The target is a bacterial HPt domain-containing protein: MNFKESAENLGLEEDEYLELIDLFVEVGKTDLDKLQSGIDDENAEEVAKAAHSLKGASGNLGLMEFFQIAKKIEEKGRNGQLEGTAEATRALKERLKAVAEFSRSA

The starting binder is a nanobody (VHH): QVQLQESGGGLVQAGGSLRLSCKASGIDLDDFVVTWYRQAPGKERELVALIIDDEMTKTVDSVKGRFTISRDNVQNTVYLEMNNLKPEDTAVYYCNAKSGVLRIDYWGQGTQVTVSS

The two are predicted to dock like this:
């Protein structure tokens, strides 16, 4: 993760970018809860919708690993193919935790 | 062809309000970080507010509590609602849309805001 480069791409100072990362962590927990609920309910539309939000936010913040996983979950949800999405969601939860930890140590 | 069109600027007395609009064609603003910048005469262009998501916005300290950025995805438009305007808010306001994934950005032509004392 290169927060300095991502901040520069947005035209922000690093501390300003870290404020957005803190918001992303907070909002991302809510979206991951919605994503998990959609998987539990076998609701492909809800899975795609929650994954779309996570994909958009992570991509715009330059969190490319997070972005790629979220993009795949969104694609699977849109196709009604939910196998593997629970495992991918666990990976996003771990990535969100890593983002939060890295933000505090920066 | 991508186009960002700002509107809603004008002349207002101090303490007044304006709402700026940034309407997009050729792109979906939901896929972009949309930022309002402003540039006063003789000054560097400065970030005023940005929106990534309805729940992820930032405003700079000098306008915090007075300006609000929001998005209407149906109209493909981002707004800057400006309240309690001050003469120091006088500037050309520019809309910018950035994609971190595509590493591109687009700019509008700007809209003049003039706040008289």
């Amino acid at each position: 993760m290169n927060f300095k480069e991502s901040a520069e791409n947005l035209g922000l100072e690093e501390d300003e970018y870290l404020e957005l990362i803190d918001l992303f962590v907070e909002v991302g927990k809510t979206d991951l809860d919605k994503l998990q609920s959609g998987i539990d309910d076998e609701n492909a539309e809800e899975v795609a919708k929650a994954a779309h939000s996570l994909k958009g936010a992570s991509g715009n913040l330059g969190l490319m690993e997070f972005f790629q996983i979220a993009k795949k979950i969104e694609e699977k949800g849109r196709n009604g193919q939910l196998e593997g999405t629970a495992e991918a969601t666990r990976a996003l939860k771990e990535r969100l935790k890593a983002v939060a930890e890295f933000s505090r140590s920066a | 062809q991508v186009q960002l069109q700002e509107s809603g600027g004008g002349l207002v007395q101090a303490g007044g309000s304006l709402r700026l609009s940034c309407k997009a064609s050729g792109i979906d603003l939901d896929d972009f970080v949309v930022t309002w910048y402003r540039q006063a005469p003789g000054k560097e262009r400065e970030l005023v507010a940005l929106i990534i998501d309805d729940e992820m916005t930032k405003t700079v300290d000098s306008v915090k509590g007075r300006f609000t950025i929001s998005r209407d995805n149906v109209q493909n438009t981002v707004y800057l609602e400006m309240n309690n305007l001050k003469p120091e808010d006088t500037a050309v306001y520019y809309c910018n849309a950035k994609s971190g994934v595509l590493r591109i950005d687009y700019w509008g032509q700007g809209t003049q805001v003039t706040v008289s004392s």

The site is mostly helical. Target L10, L12, L20, L23, F24, V27, A57, L61 and F67 provide nonpolar surface, with G59 and polar residues such as E16, E19, H52 and N60 alongside. The binder approaches with all three CDR loops, and its residues are numbered sequentially, without an antibody scheme. However plausible they look, all structures and binding effects here are computed and have not been measured.

Each candidate is compared with the parent sequence, the best design up to that point. Substitutions are always in the binder, and the residues they contact belong to the target.

## Candidate 1

F32Y with K58R gives a predicted worse binder. Position 32, in CDR1, only grazes target N60 with either ring. In CDR2, K58 lies against target E16 and forms a salt bridge with E19, while arginine bridges to both. The added charge pairing looks favorable, so the contacts leave the decline unexplained.

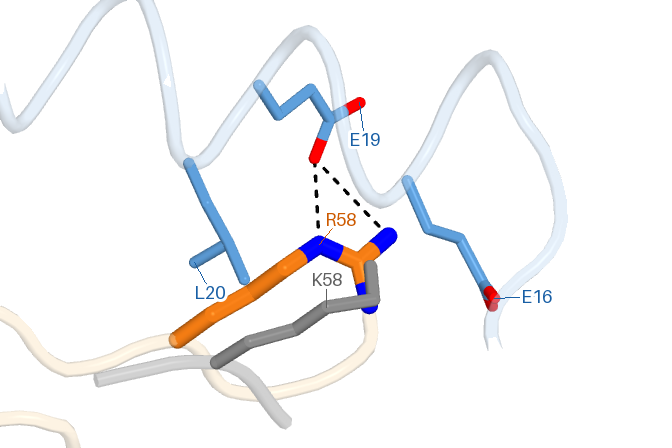
K58R is shown near target E16, E19 and L20, with the old side chain gray, the new one orange and target residues blue. The close-ups each come from a single predicted structure, whose polar contacts are dashed; some don't hold up in repeat predictions, and the text doesn't count them.

## Candidate 2

What I52P, D53E and R103I produce is much weaker predicted binding. Proline gives up the packing of binder I52 on target L20 and L61 for a backbone hydrogen bond to N60. E53 escapes the repulsion of target D31 but makes little contact. In CDR3, I103 rests on target N9 and loses the salt bridge to E5. Both lost packing and lost charge pairing may contribute.

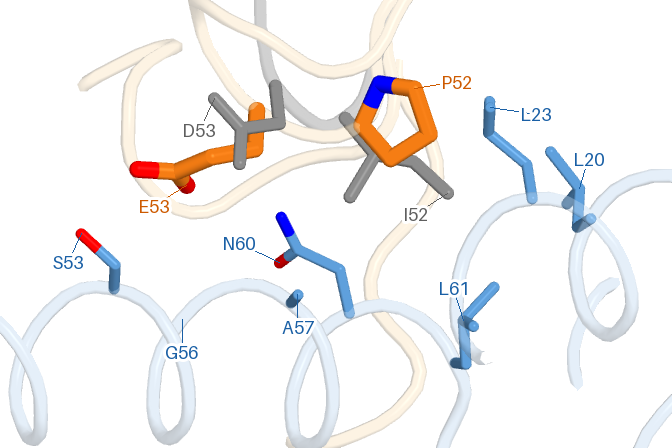
I52P and D53E are shown with target L20, A57, N60 and L61.

## Candidate 3

Built from the parent sequence, the L50K, K58L and R103S variant is predicted to be by far the weaker binder. It has no reliable pose from which to read contacts. Lysine brings a charge where binder L50 meets target L12 and L20, and the other substitutions remove the partners of target E19 and E5.

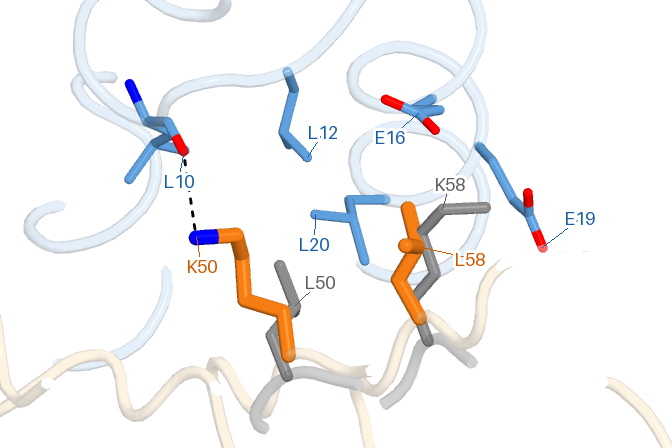
K58L and L50K appear with target L12, E16, E19 and L20.

## Candidate 4

The D30Y and I52M variant is expected to lose affinity. Tyrosine replaces a hydrogen bond to target H52 with packing. Methionine keeps the contacts with target L20 and L61 and adds N60. A flexible chain may cost more to order than branched isoleucine, but the contacts show no clear defect.

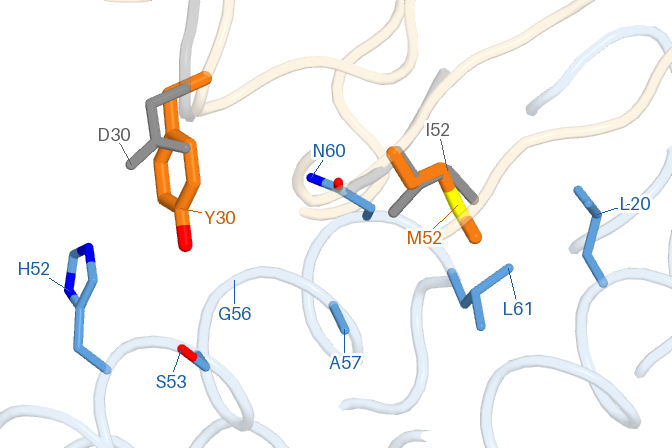
I52M and D30Y are shown with target L20, H52, N60 and L61.

## Candidate 5

With V33M, E55F and M56Y, modelled binding comes out far weaker than for the parent sequence. M33 keeps target L10 but trades packing on N60 for a backbone hydrogen bond, and F55 settles on V27. Y56 reaches target L20 and L23 but loses methionine's contacts with F24, V27 and A57, while binder L50 loses L12. The bulkier residues seem to fit this nonpolar surface poorly.

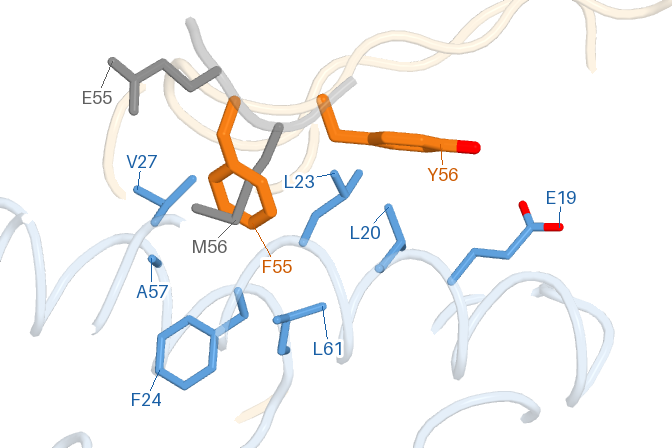
M56Y and E55F appear with target L20, L23, F24 and V27.

## Candidate 6

L50Y, I52T and D53P make a much worse binder in the prediction, with no dependable pose. Binder L50 and I52 together cover target L12, L20 and L61. A large phenol and a small polar residue may match these leucines badly, and proline also restricts the CDR2 backbone.

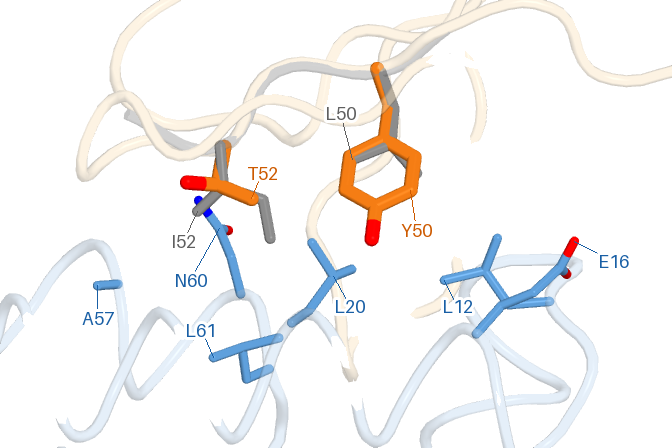
I52T and L50Y, laid onto the parent's pose, are shown with target L12, L20 and L61.

## Candidate 7

I52M and D53W produce weaker predicted binding. M52 again contacts target L20, N60 and L61. Tryptophan removes the like charge near target D31, spreads over H52, S53, G56 and A57, and hydrogen bonds to S53 and N60. Binder D30, however, loses its bond to target H52. That bond also disappears in candidate 4, which shares I52M, so either change could be the cost.

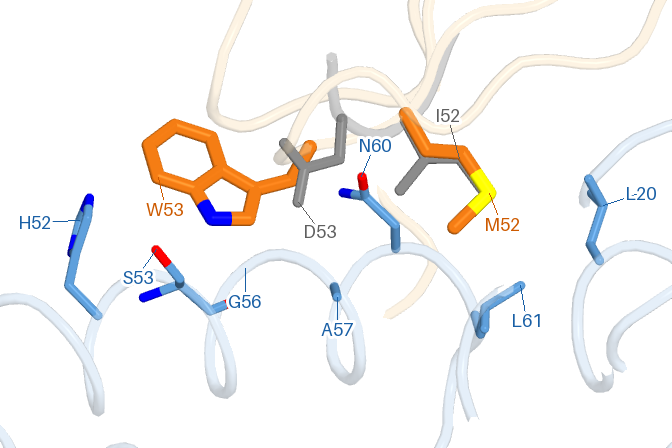
I52M and D53W are shown with target L20, H52, S53 and N60.

## Candidate 8

Against the parent sequence, the L50Q, D53G and G100D variant is computed to be much the weaker binder. Its placement is uncertain. Glutamine puts an amide where leucine meets target L12 and L20, glycine loosens CDR2, and aspartate adds charge at a CDR3 position that skims target G59 and N60. Their effects cannot be separated.

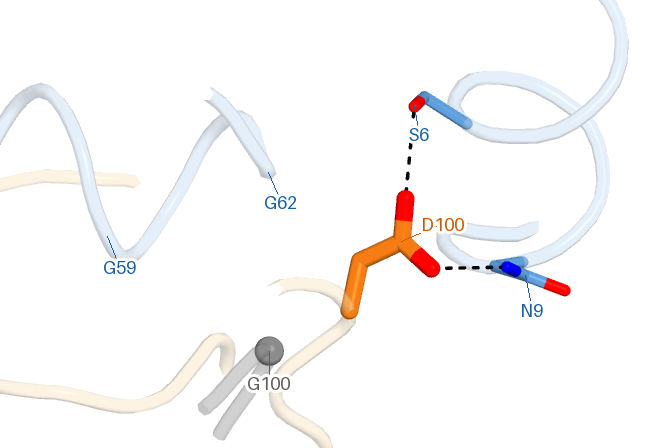
G100D appears with target S6, N9, G59 and G62.

## Candidate 9

The I52P and K98Q variant is predicted to lose affinity. This time proline keeps target L20 and L61 while its backbone bonds to N60. Q98 exchanges lysine's packing on target L10 for a hydrogen bond to the N9 backbone. Binder D53 and E55 gain contacts with target A57 and V27, so the contacts offer no simple explanation.

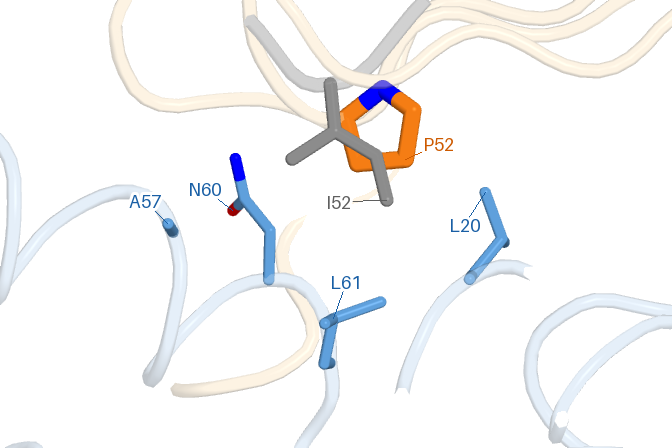
I52P is shown with target L20, A57, N60 and L61.

## Candidate 10

With V33T, L50N and T57D, predicted binding falls far below that of the parent sequence, and no pose is trustworthy. Threonine and asparagine put polar groups where the binder touches target L10, L12 and L20, and aspartate adds charge near L20 and L23. Such groups are costly to strip of water against leucines, which may explain the result.

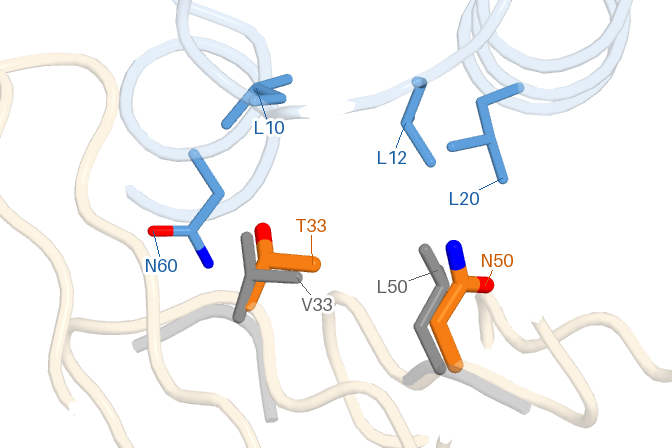
V33T and L50N appear with target L10, L12, L20 and N60.

## Candidate 11

M56I, T57I and K58H give a predicted much better binder, which becomes the parent sequence. I56 keeps target L23 and F24 and gains L20, giving up V27 and A57. Position 57 still only brushes L20 and L23. H58 drops the E19 salt bridge, but lies against target L12 and E16 and hydrogen bonds to E16, a dual role that suits this boundary between nonpolar and acidic surface.

Elsewhere, binder E55 meets target V27, and binder D31 and G100 gain backbone hydrogen bonds to N60. The whole interface may be better seated, though no single substitution can be credited.

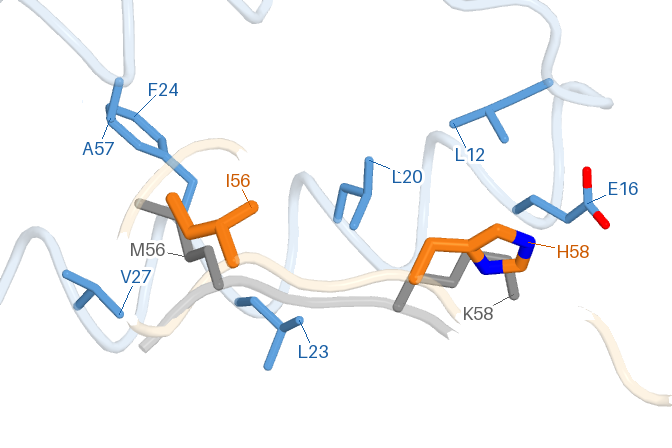
M56I and K58H are shown with target L12, E16, L20, L23 and F24.

## Candidate 12

What S99H and V101P produce is tighter predicted binding, and both are carried forward. Position 99 remains marginal to target N60. P101 keeps valine's contacts with target G59 and F67 and adds M64. Its compact ring may suit the surface left open by G59 and stiffen CDR3, although H99 could also contribute.

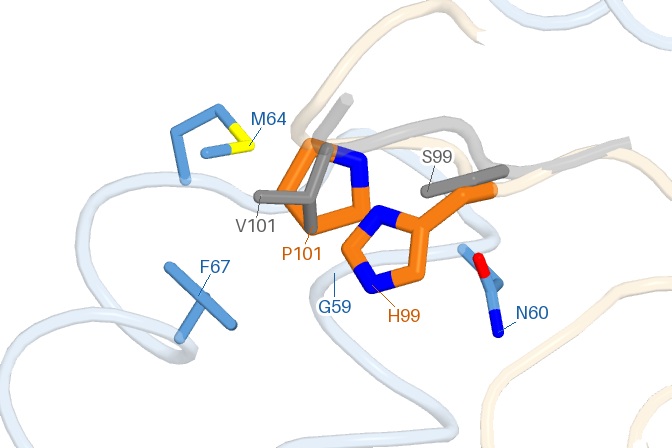
V101P and S99H appear with target G59, N60, M64 and F67.

## Candidate 13

Derived from this new parent, the I56G, I57W and R103N variant is by far the weaker binder in the model. Glycine abandons the packing on target L20, L23 and F24, and W57 stays peripheral despite its size. N103 loses an already faint contact with target E5 and N9, and binder D31 loses its bond to N60. The emptied space at 56 is the likeliest cause.

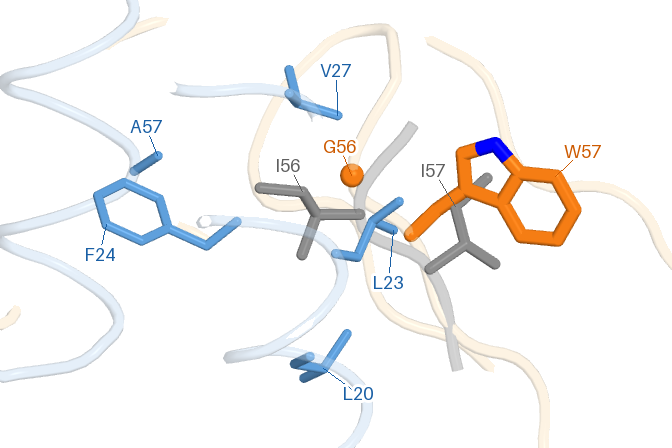
I56G and I57W are shown with target L20, L23 and F24.

## Candidate 14

The D30E, E55G and G100V variant is expected to gain affinity and becomes the parent sequence. E30 gives up its hydrogen bond to target H52, but binder D31 takes it over. G55 largely leaves target V27, which binder I56 now reaches. V100 retains the backbone bond to target N60 and adds packing there, as does P101. Neighbors thus replace the surrendered contacts, and closer enclosure of N60 may supply the gain.

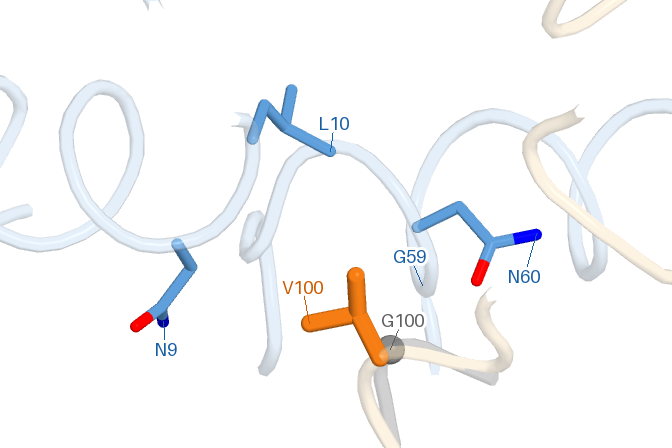
G100V appears with target N9, L10, G59 and N60.

## Candidate 15

With F32N, I56V and P101Y, computed binding comes out weaker than for the parent sequence. V56 touches the same target residues as isoleucine, and N32 gains a backbone bond to N60. Y101 moves from target G59, N60 and F67 to M64. Binder D31 loses its bonds to target H52 and N60, and H58 its bond to E16. New bonds to N60 from binder E30 and I52 apparently do not compensate.

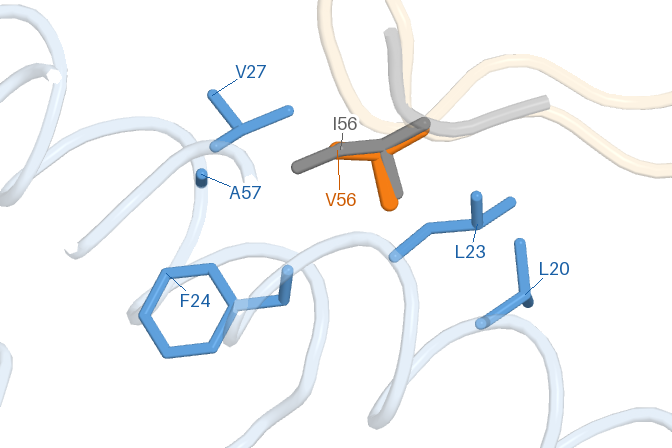
I56V is shown with target L20, L23, F24 and V27.

## Candidate 16

G55V, I56E and P101W yield a predicted much worse binder. V55 reaches target V27, but E56 loses L20 and V27 and brings a carboxylate into the nonpolar patch, probably at a cost its hydrogen bond to the F24 backbone cannot repay. W101 covers target G59, M64 and F67 but leaves N60. Binder D31 and V100 also lose their hydrogen bonds to the target.

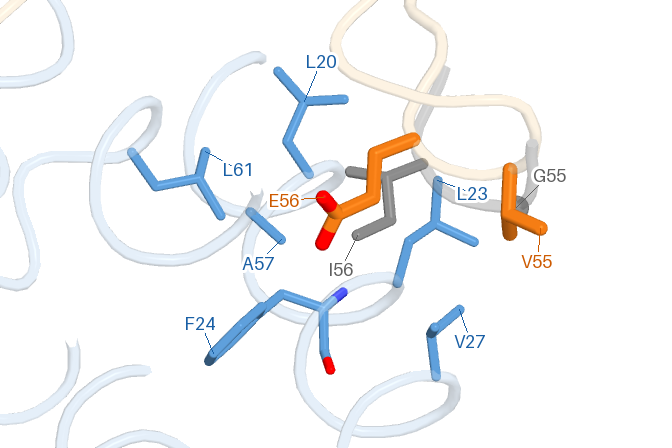
I56E and G55V appear with target L20, L23, F24 and V27.

## Candidate 17

I52S and H58F produce far weaker predicted binding, with no well-defined pose. In the parent, I52 rests on target A57 and L61, which serine is probably too small and polar to cover. Phenylalanine retains a ring at 58 but cannot make histidine's hydrogen bond to target E16. Either loss could matter.

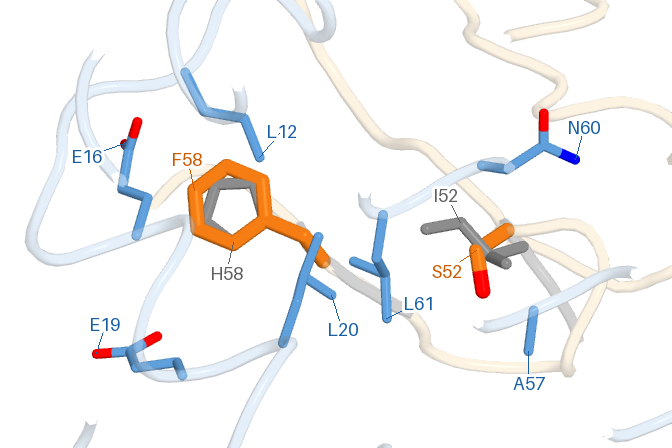
H58F and I52S, laid onto the parent's pose, are shown with target L12, E16, A57 and L61.

## Candidate 18

Beside its parent, the V33S, G55S and P101K variant is predicted to be much the weaker binder. S33 exchanges packing on target L10 and N60 for a backbone bond to N60, and S55 remains peripheral. K101 leaves target G59, N60 and F67 for M64. Binder K98 and V100 pick up target L10, but D31 loses H52 and I56 loses V27. Loss of compact nonpolar contact at 33 and 101 is a plausible cause.

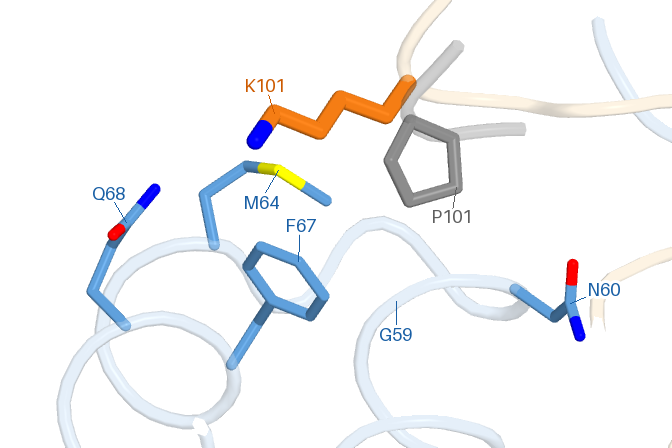
P101K appears with target G59, N60, M64 and F67.

## Candidate 19

The V33A, I56V and P101S variant is expected to lose much affinity. A33 keeps target N60 but falls short of L10, which binder L50 and V100 now touch. V56 again preserves its partners. S101 hydrogen bonds to the target G59 backbone and contacts M64, but leaves N60 and F67, while V100 loses its bond to N60. All three side chains shrink, and the new polar bonds seem unable to replace the lost packing.

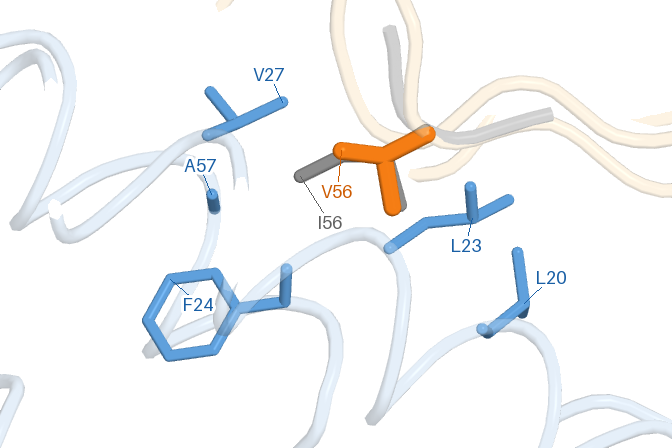
I56V is shown with target L20, L23, F24 and V27.

## The design and its target

The best design is candidate 14: QVQLQESGGGLVQAGGSLRLSCKASGIDLEDFVVTWYRQAPGKERELVALIIDDGIIHTVDSVKGRFTISRDNVQNTVYLEMNNLKPEDTAVYYCNAKHVPLRIDYWGQGTQVTVSS

It carries D30E, E55G, M56I, T57I, K58H, S99H, G100V and V101P. It is predicted to bind far better than the starting nanobody, and its interface is modelled with confidence.

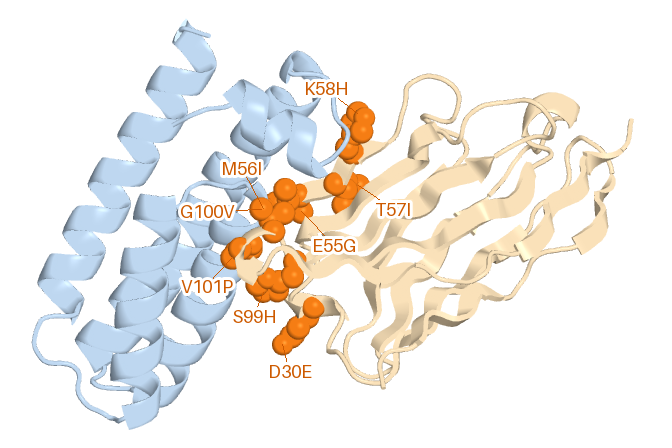
The whole final complex is shown with the target pale blue, the binder pale orange and side chains that differ from the start as orange spheres.

Because substitutions always come in groups, the preferences at individual positions are inferences. The predictions favor medium-sized aliphatic side chains over the target's nonpolar surface: binder V33 on L10 and N60, L50 on L12 and L20, I52 on A57 and L61, and I56 across L20, L23, F24 and V27. Framework L47 adds contact with target L12. Every candidate that replaces V33, L50 or I52 fares worse, and none lacking L50 has a reliable pose.

Around this core, the predictions favor histidine at binder 58, able both to pack and to hydrogen bond with target E16, and compact V100 and P101 against target G59, N60 and F67. They also favor keeping the hydrogen bonds from binder D31 to target H52, and from the backbones of binder D31 and V100 to target N60.

The modelled results argue against polar or undersized residues in the core, glycine, glutamate or tyrosine at 56, and bulky or polar replacements for P101. Binder D53 still lies near the like charge of target D31, yet no candidate replacing it improves. Added salt bridges or broader contact are no guarantee of better predicted binding, and a substitution is best judged together with what its neighbors gain or lose.